# Substitutions in a nanobody designed against a DUF982 protein

The target was a DUF982 domain-containing protein from an unclassified Mesorhizobium.

Target sequence: MNVLGHEISDQTIDAALRWFPPERSFTFNDFQLALTRCGCPREVSDRAADRILQKARKAGTHVYSGGRWKRAKVRAL

Starting nanobody, numbered sequentially along the chain: QVQLQESGGGLVQAGGSLRLSCAASGRTDYIYTVGWFRKAPGKEREFVAAIKIISGEIYYADSVKGRFAFSRDNAKNTVYLQMNSLKPEDTAVYYCVAISYNAFRLRSSDVYDYWGQGTQVTVSS

Here is the predicted structure of the unmutated complex.
């Protein structure tokens, strides 16, 4: 993923998403911090976090409610 | 917290068919990808197939496209791998795999958190 001229690897994105257990909700700022800790440059972390979380919402893996993000439950395999 | 149990492996002649099953139990309501990897002696673990649970999109390794078919039975929390036109090169231990997040690198073995014990498939000439 390229954000404002910075390349953010799929490995960095996957690591940040794995930071939070499935049932644990988190804030945007929590995720932005995790993303930075996993290697995303601080100066692009806000925009990168927004793009990643919006993609996750569109994919149906995450939901946003009451100022917090969490993983969506699936019905069955 | 997720258990995967494979079954259906065995010995089959080249050109034959087998159906592998993977029954999932435990906390399956956060599993977003389920798939199959295989390991042959002297080779690295190889991606075979995976399904994204929410979209239903199925991915195959080029080496098995047209021969293997992935399916699922939601009522049983079970996925299947139908293996047709089997070749000696398909001989391997087959592992059911799963992850609880939407990984970008679903073809890489290191992204999968949950692994079954494996089932042996042997294809004789």
């Amino acid at each position: 993923m390229n954000v404002l001229g910075h390349e953010i690897s799929d490995q960095t994105i996957d690591a940040a998403l794995r930071w939070f257990p499935p049932e644990r909700s988190f804030t945007f700022n929590d995720f932005q911090l995790a993303l930075t800790r996993c290697g995303c440059p601080r100066e692009v972390s806000d925009r990168a976090a927004d793009r990643i979380l919006q993609k996750a919402r569109k994919a149906g893996t995450h939901v946003y409610s009451g100022g917090r993000w969490k993983r969506a439950k699936v019905r069955a395999l | 917290q997720v258990q995967l149990q494979e079954s259906g492996g065995g010995l089959v002649q080249a050109g034959g068919s087998l159906r592998l099953s993977c029954a999932a139990s435990g906390r399956t309501d956060y599993i977003y990808t389920v798939g199959w990897f295989r390991k042959a002696p002297g080779k690295e673990r190889e991606f075979v197939a995976a399904i994204k649970i929410i979209s239903g999109e199925i991915y195959y390794a080029d080496s098995v496209k047209g021969r293997f078919a992935f399916s699922r039975d939601n009522a049983k929390n079970t996925v299947y791998l139908q293996m047709n036109s089997l070749k000696p090169e398909d001989t391997a231990v087959y592992y059911c795999v799963a992850i609880s997040y939407n990984a970008f690198r679903l073809r890489s073995s290191d992204v999968y958190d949950y692994w079954g014990q494996g089932t042996q498939v042997t294809v004789s000439s």

All structures and effects on binding described here came from prediction, and none from laboratory measurement.

1. F104L, in CDR3, was predicted to boost binding, and this variant became the parent, the design on which further substitutions were made. Like the phenylalanine, the leucine lay against the target's helical residues D10 and I13, with its backbone hydrogen-bonded to D14. Elsewhere, the binder's framework N74 gained a hydrogen bond to the backbone of target L77. The smaller, more flexible side chain may have fitted the helix more easily, although the unchanged local contacts offered no clear explanation.

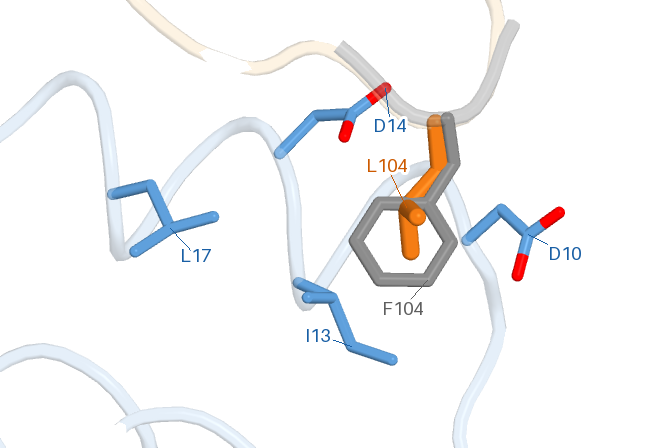
F104L beside target D10, I13, D14 and L17, with the old side chain in gray, the new one in orange and target residues in blue. Each close-up shows one of several predicted models, with close polar atoms joined by dashes; a bond that most other predictions lack is treated as absent in the text.

2. The combination of I31V in CDR1 with Y101E and L104H in CDR3 ranked worse than the parent. V31 still touched target L77. E101 stayed against target R18 and formed a salt bridge with R71, but gave up the tyrosine's packing on D14. H104 hydrogen-bonded to target D14 and no longer reached I13. The new polar interactions may not have repaid the lost packing, since charged and polar groups must shed water to enter an interface.

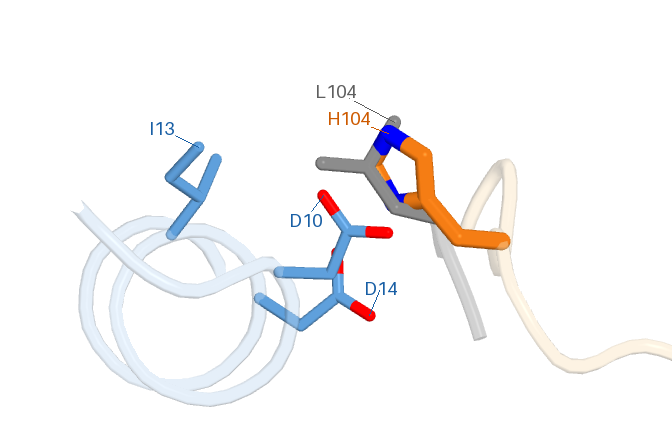
L104H with target D10, I13 and D14.

3. Y32R and Y101D together were predicted to be severely damaging, and no reliable bound structure emerged. In the parent, Y32 of CDR1 lay against target T61, R71 and V74 and hydrogen-bonded to the backbones of T61 and A72, while Y101 covered target D14 and R18. An arginine at 32 would bring positive charge near R71, and a short aspartate at 101 could replace little of a ring's surface. Either might have contributed, but there were no trustworthy new contacts to inspect.

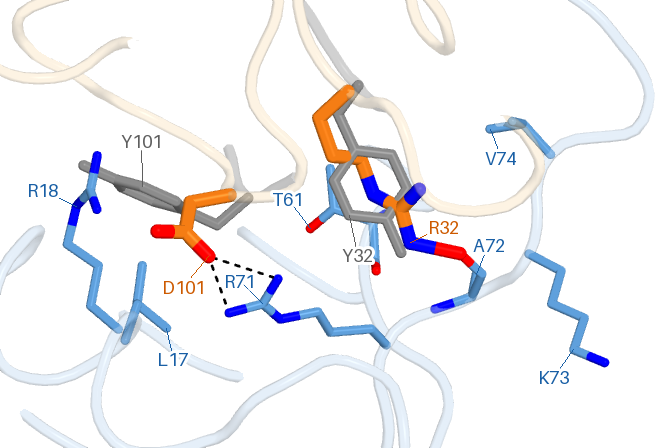
Y32R and Y101D with target L17, R18, T61, R71, A72, K73 and V74.

4. Pairing I31P with L104E was computed to be strongly unfavorable, and the binder could not be placed with confidence. The parent's I31 had touched target L77, and its L104 had rested on D10 and I13. Proline could have distorted CDR1 immediately before Y32, and glutamate would have put a negative charge near the acidic target residues D10 and D14. These two possible causes could not be separated.

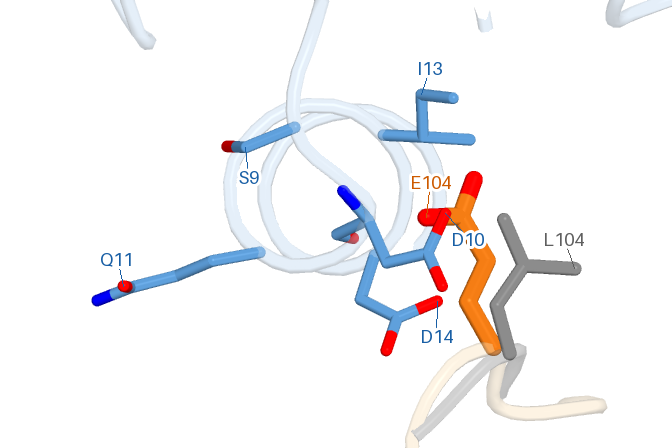
L104E, laid onto the earlier design's pose, with target S9, D10, Q11, I13 and D14.

5. With Y32G and L104A, the nanobody was predicted to bind worse. Glycine only grazed target R71, leaving none of the tyrosine's hydrogen bonds or its packing on T61 and V74. Alanine kept the contact with target D10 and the backbone hydrogen bond to D14 but fell short of I13. The binder's Y30 gained a backbone hydrogen bond to target R71, yet such adjustments apparently could not make up for trimming two side chains.

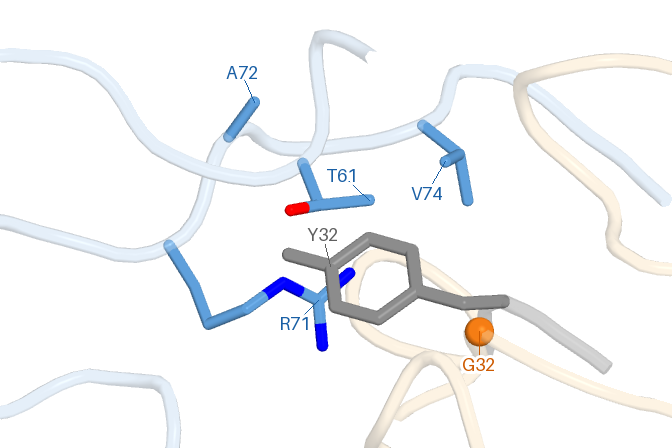
Y32G with target T61, R71, A72 and V74.

6. D29L in CDR1 and N102D in CDR3 were predicted to be tolerated, ranking about level with the parent, which was retained. Leucine lost the aspartate's packing and salt bridge with target K73 but preserved the main-chain hydrogen bond with V74. D102 touched target T61 just as the asparagine had. Unless the two effects canceled, the salt bridge to K73 contributed little, as is common for ion pairs exposed to water.

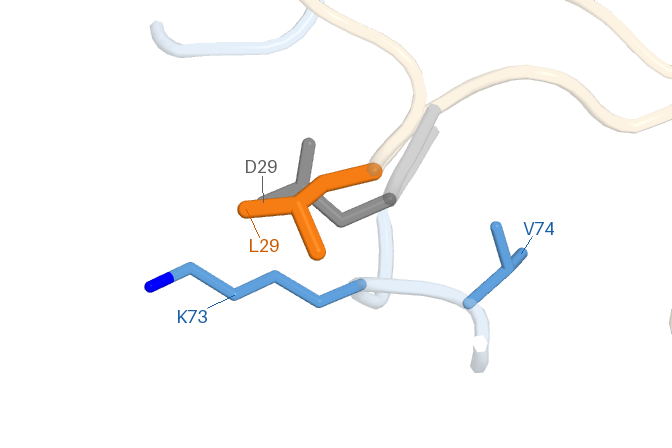
D29L with target K73 and V74.

7. Y101L and A103S, both in CDR3, were predicted to boost binding greatly, and the pair was carried forward. Leucine kept the tyrosine's contacts with target D14 and R18 and added L17, a nonpolar partner on the same helix. Serine hydrogen-bonded to target D14, which the alanine had only brushed. Meanwhile, the binder's N102 left target T61, and L104 lost both its packing on I13 and its backbone bond to D14. The loop seemed to have found a better seat on the helix, though the gain could not be divided between the two substitutions.

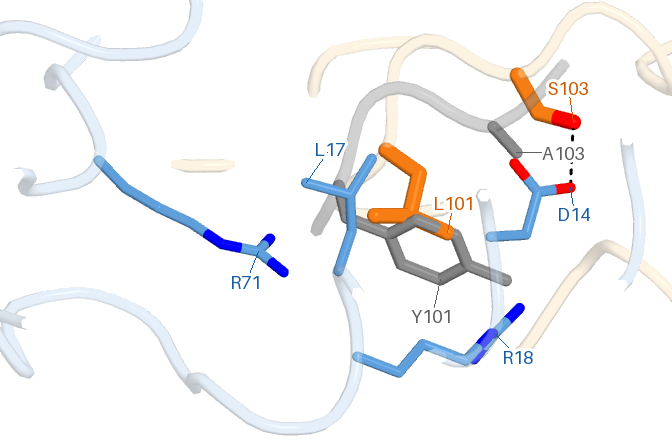
Y101L and A103S with target D14, L17, R18 and R71.

8. R105G, alone in CDR3, ranked far worse. The arginine had lain along target D10 and Q11 and formed a salt bridge with D14, whereas glycine scarcely reached D10. New contacts from the binder's S100 to target R71 and from N102 to T61 did not compensate. In this parent, the long, positive side chain probably helped hold the loop against the acidic part of the helix.

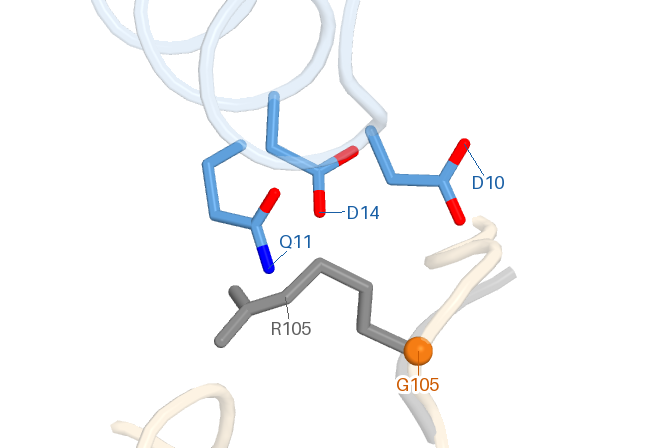
R105G with target D10, Q11 and D14.

9. The double substitution R27K in CDR1 and K52R in CDR2 was computed to be favorable and gave the new parent. Both changes preserved charge. K27 maintained the salt bridge with target E23, and binder position 52 made no persistent target contact with either side chain. Elsewhere, the binder's N102 regained target T61 and D29 lost its salt bridge with K73. These contacts did not account for the improvement.

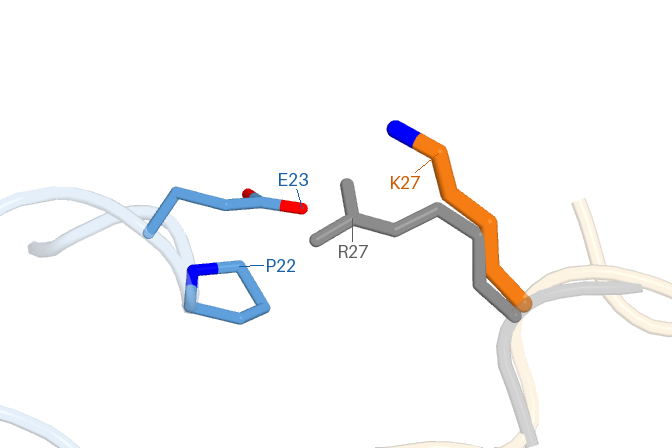
R27K with target P22 and E23.

10. Three CDR3 substitutions, S100D, R105K and V111H, were together predicted to diminish binding sharply. D100 kept the backbone hydrogen bond to target R71 and added a salt bridge to it. K105 touched target D10 but not Q11, and H111 retained the valine's backbone bond to R18. So small a loss of contact explained the large drop poorly, and an added salt bridge was evidently no guarantee of a better prediction.

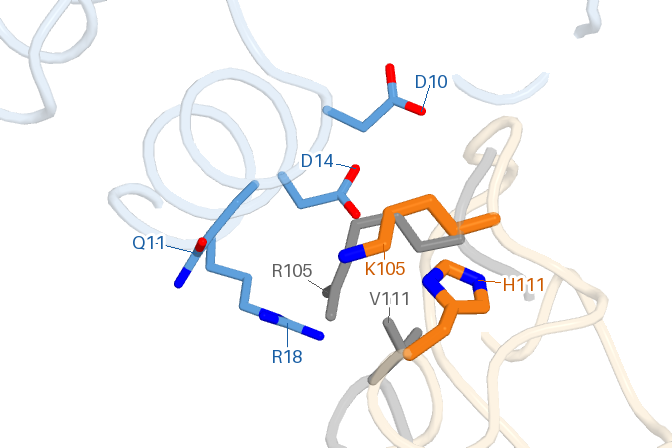
R105K and V111H with target D10, Q11, D14 and R18.

11. R105G, now made in the parent carrying K27 and R52, was predicted to be damaging. Packing on target D10 and Q11 again dwindled to a glancing contact with D10. The penalty was less severe than in variant 8, perhaps because the arginine in this parent had no salt bridge with target D14 to lose.

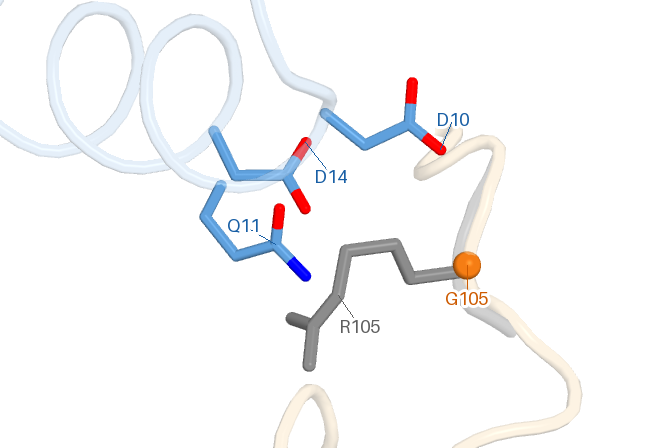
R105G with target D10, Q11 and D14.

12. S100D, N102F and R105G in combination were predicted to be advantageous, and all three passed into the parent. The asparagine at 102 had touched only target T61, whereas phenylalanine reached L17, K55, A56, A59 and T61, spanning two helices and the adjoining loop. Leucine, alanines and the hydrocarbon stem of a lysine make a suitable bed for an aromatic ring. D100 kept the backbone bond to target R71 without a salt bridge, and G105 again gave up the arginine's packing. The binder's Y32 gained packing and a hydrogen bond with target R71, and its S55 formed a main-chain hydrogen bond with target A59. Since R105G alone had been unfavorable, F102 was the likeliest source of the gain, although it was not tested by itself.

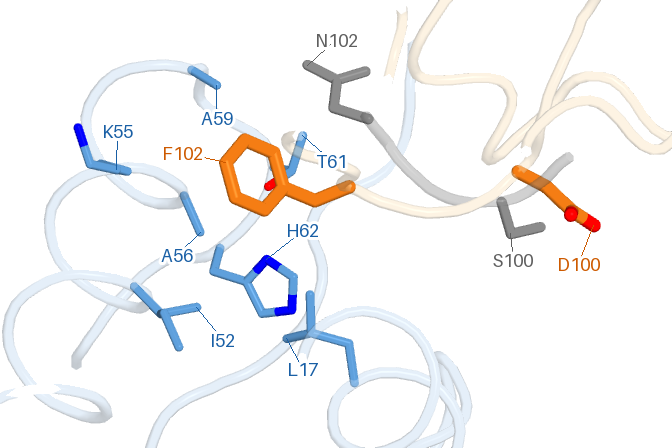
N102F and S100D with target L17, I52, K55, A56, A59, T61 and H62.

13. The single substitution Y32S was computed to be unfavorable. Tyrosine had packed against target T61, R71 and V74 while hydrogen-bonding to R71 and to the backbones of T61 and A72. Serine made only faint contact with T61 and R71, and new contacts from the binder's Y30 and R52 did not make up the difference. A hydroxyl alone was thus insufficient, presumably because the ring both filled the space and carried that hydroxyl to its partners.

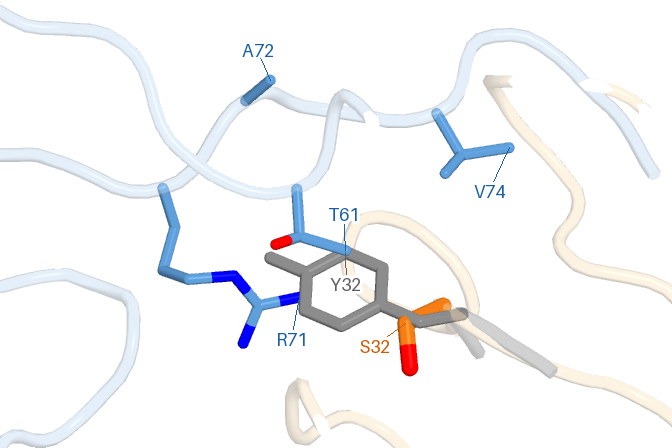
Y32S with target T61, R71, A72 and V74.

14. A variant carrying D29Y, I99G and F102L was predicted to bind much worse. Y29 kept the main-chain bond with target V74 and added packing on K73, while G99 lost the isoleucine's marginal contact with R18. L102 retained target L17 and T61 but touched R18 and R71 instead of K55, A56 and A59. The binder's S55 also lost its hold on target A59. Withdrawal from that helix was a plausible cause, and a glycine at 99 may also have loosened CDR3.

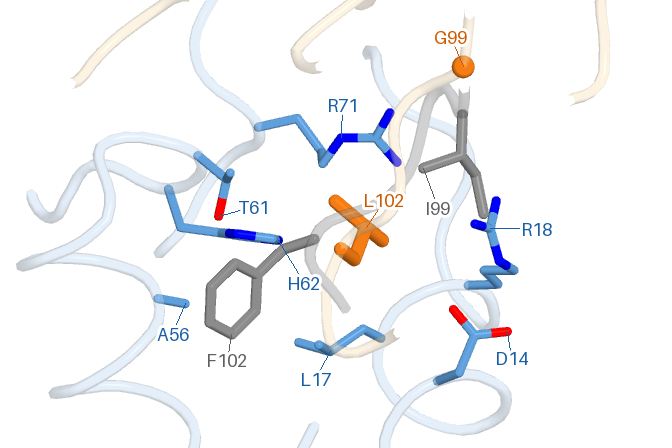
F102L and I99G with target D14, L17, R18, A56, T61, H62 and R71.

15. F102N with L104R ranked worse than the parent. Back as asparagine, position 102 touched only target T61. The leucine at 104 had by now come to rest on target K55, and the arginine lay against M1 and D10 instead. The binder's Y32 lost its contacts with target R71, and S55 lost its bond to A59. This reversal of several gains from variant 12 supported a role for F102, though L104R could have shared responsibility.

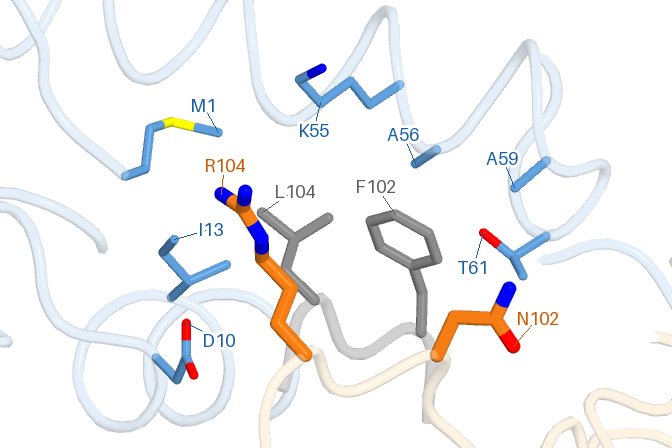
F102N and L104R with target M1, D10, I13, K55, A56, A59 and T61.

16. D100E, F102Y and S103R were jointly computed to be highly unfavorable. E100 lost the backbone hydrogen bond to target R71. Y102 kept target L17, A59 and T61 but not K55 or A56, and the bond between binder S55 and target A59 disappeared. R103 replaced the serine's hydrogen bond to target D14 with a salt bridge, but brought its positive charge close to R18. Repulsion and bulk at this position may have unseated the neighboring residues.

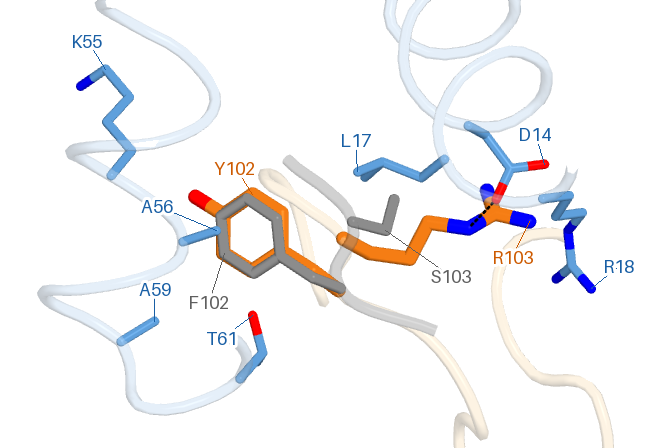
F102Y and S103R with target D14, L17, R18, K55, A56, A59 and T61.

17. The set L101Y, F102Y and G105R was predicted to diminish binding. Y101 lay against target R18 and R71, abandoning the leucine's contacts with D14 and L17. Y102 this time reached all of the phenylalanine's partners, and R105 recovered packing on target D10 and Q11 and the salt bridge with D14. However, the binder's S55 lost target A59, and Y32 no longer packed on R71. The restored arginine apparently could not offset these losses, which might have arisen from either tyrosine.

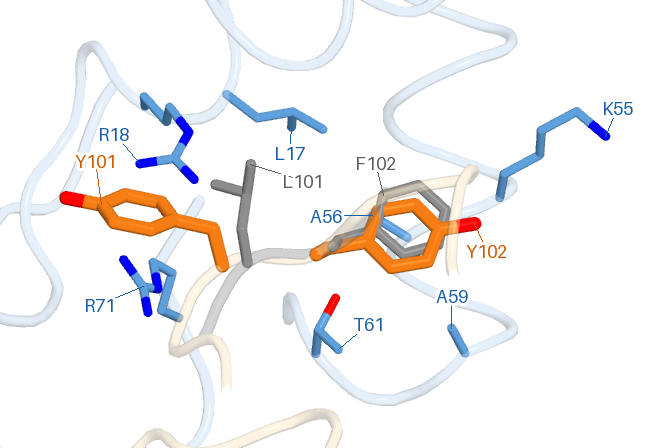
F102Y and L101Y with target L17, R18, K55, A56, A59, T61 and R71.

18. Introducing I53Y in CDR2 with F102W and D113Y in CDR3 was predicted to be very damaging. Y53 touched target V74 and L77, as the isoleucine had. W102 kept most of the phenylalanine's partners but lost target L17, and Y113 exchanged the salt bridge with R18 for simple packing. The binder's Y32 also lost target R71, and I54 lost V74. The larger rings may have crowded the interface, and removing the charge opposite R18 could have added to the cost.

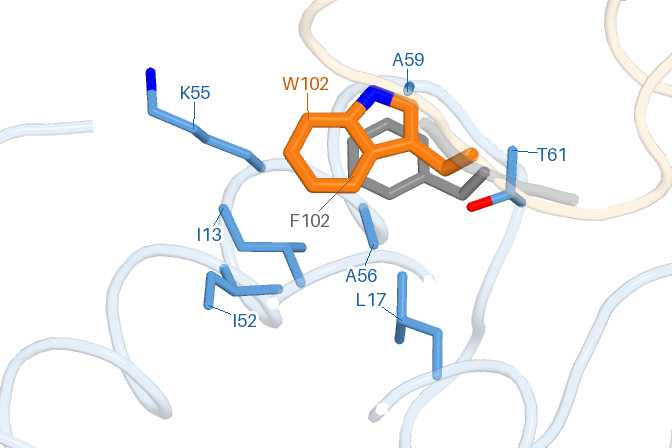
F102W with target I13, L17, I52, K55, A56, A59 and T61.

19. D29F, Y32N and I54Y together ranked far worse. F29 preserved the main-chain bond with target V74. N32 touched only target T61, losing the tyrosine's hydrogen bonds and its packing on R71 and V74. In CDR2, Y54 kept target G60 but lost V74, and the neighboring S55 lost its bond to A59. Two side chains had thus left V74 at once, and the result agreed with the predicted cost of shortening Y32 in variant 13.

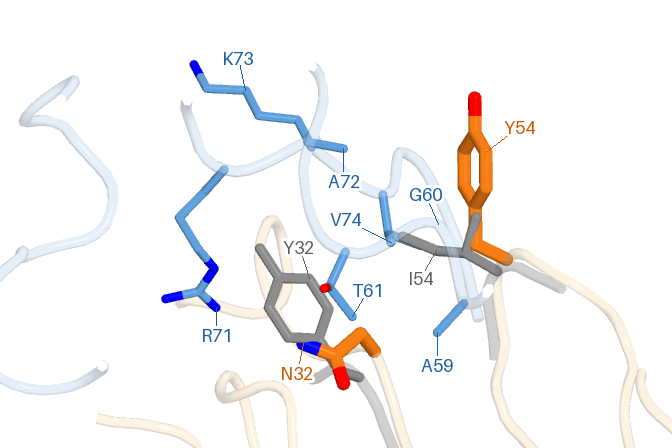
I54Y and Y32N with target A59, G60, T61, R71, A72, K73 and V74.

The best design overall was variant 12, which carried R27K, K52R, S100D, Y101L, N102F, A103S, F104L and R105G. It was predicted to bind far better than the starting nanobody, and its interface was modelled with confidence.

Final sequence: QVQLQESGGGLVQAGGSLRLSCAASGKTDYIYTVGWFRKAPGKEREFVAAIRIISGEIYYADSVKGRFAFSRDNAKNTVYLQMNSLKPEDTAVYYCVAIDLFSLGLRSSDVYDYWGQGTQVTVSS

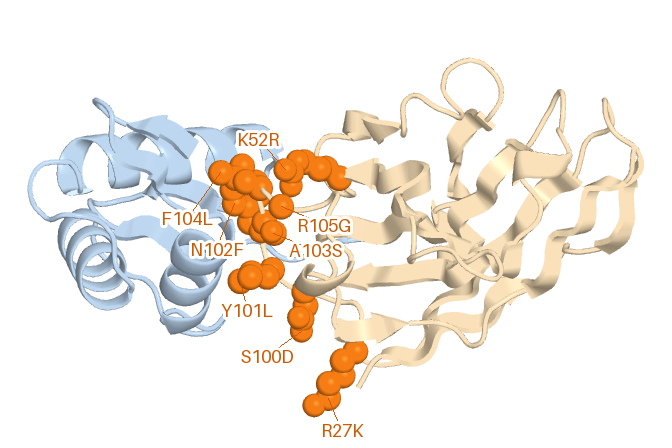
The whole final complex, with the target in pale blue, the binder in pale orange and side chains that differ from the start as orange spheres.

Against this target, the predictions favored a binder that gripped both the helical surface and the loops beside it. On the helices, the preferred CDR3 had leucine at 101 against target D14, L17 and R18, phenylalanine at 102 among L17, K55, A56, A59 and T61, and a small hydrogen-bonding serine at 103 facing D14. Leucine was preferred to phenylalanine at 104, and D113 supplied a negative charge opposite target R18. Most of these preferences were inferred from combined substitutions. Arginine at 105 helped in the earlier parents, but the best design did without it.

On the loop side, the clearest preference was for tyrosine at binder position 32, with its ring and hydroxyl engaging target T61, R71, A72 and V74. The binder's I31, I53 and I54 provided nonpolar cover for target V74 and L77, supported by hydrogen bonds from framework R72 and N77 to the backbone at the target's C terminus. Binder positions 29, 55 and 100 bonded through their main chains to target V74, A59 and R71, respectively.

The predictions disfavored variants that shortened or charged position 32, replaced F102 with a smaller or larger side chain, put an acid at 101, or brought a positive charge at 103 near target R18. In general they favored well-fitted nonpolar packing and preserved backbone hydrogen bonds over extra salt bridges or added bulk.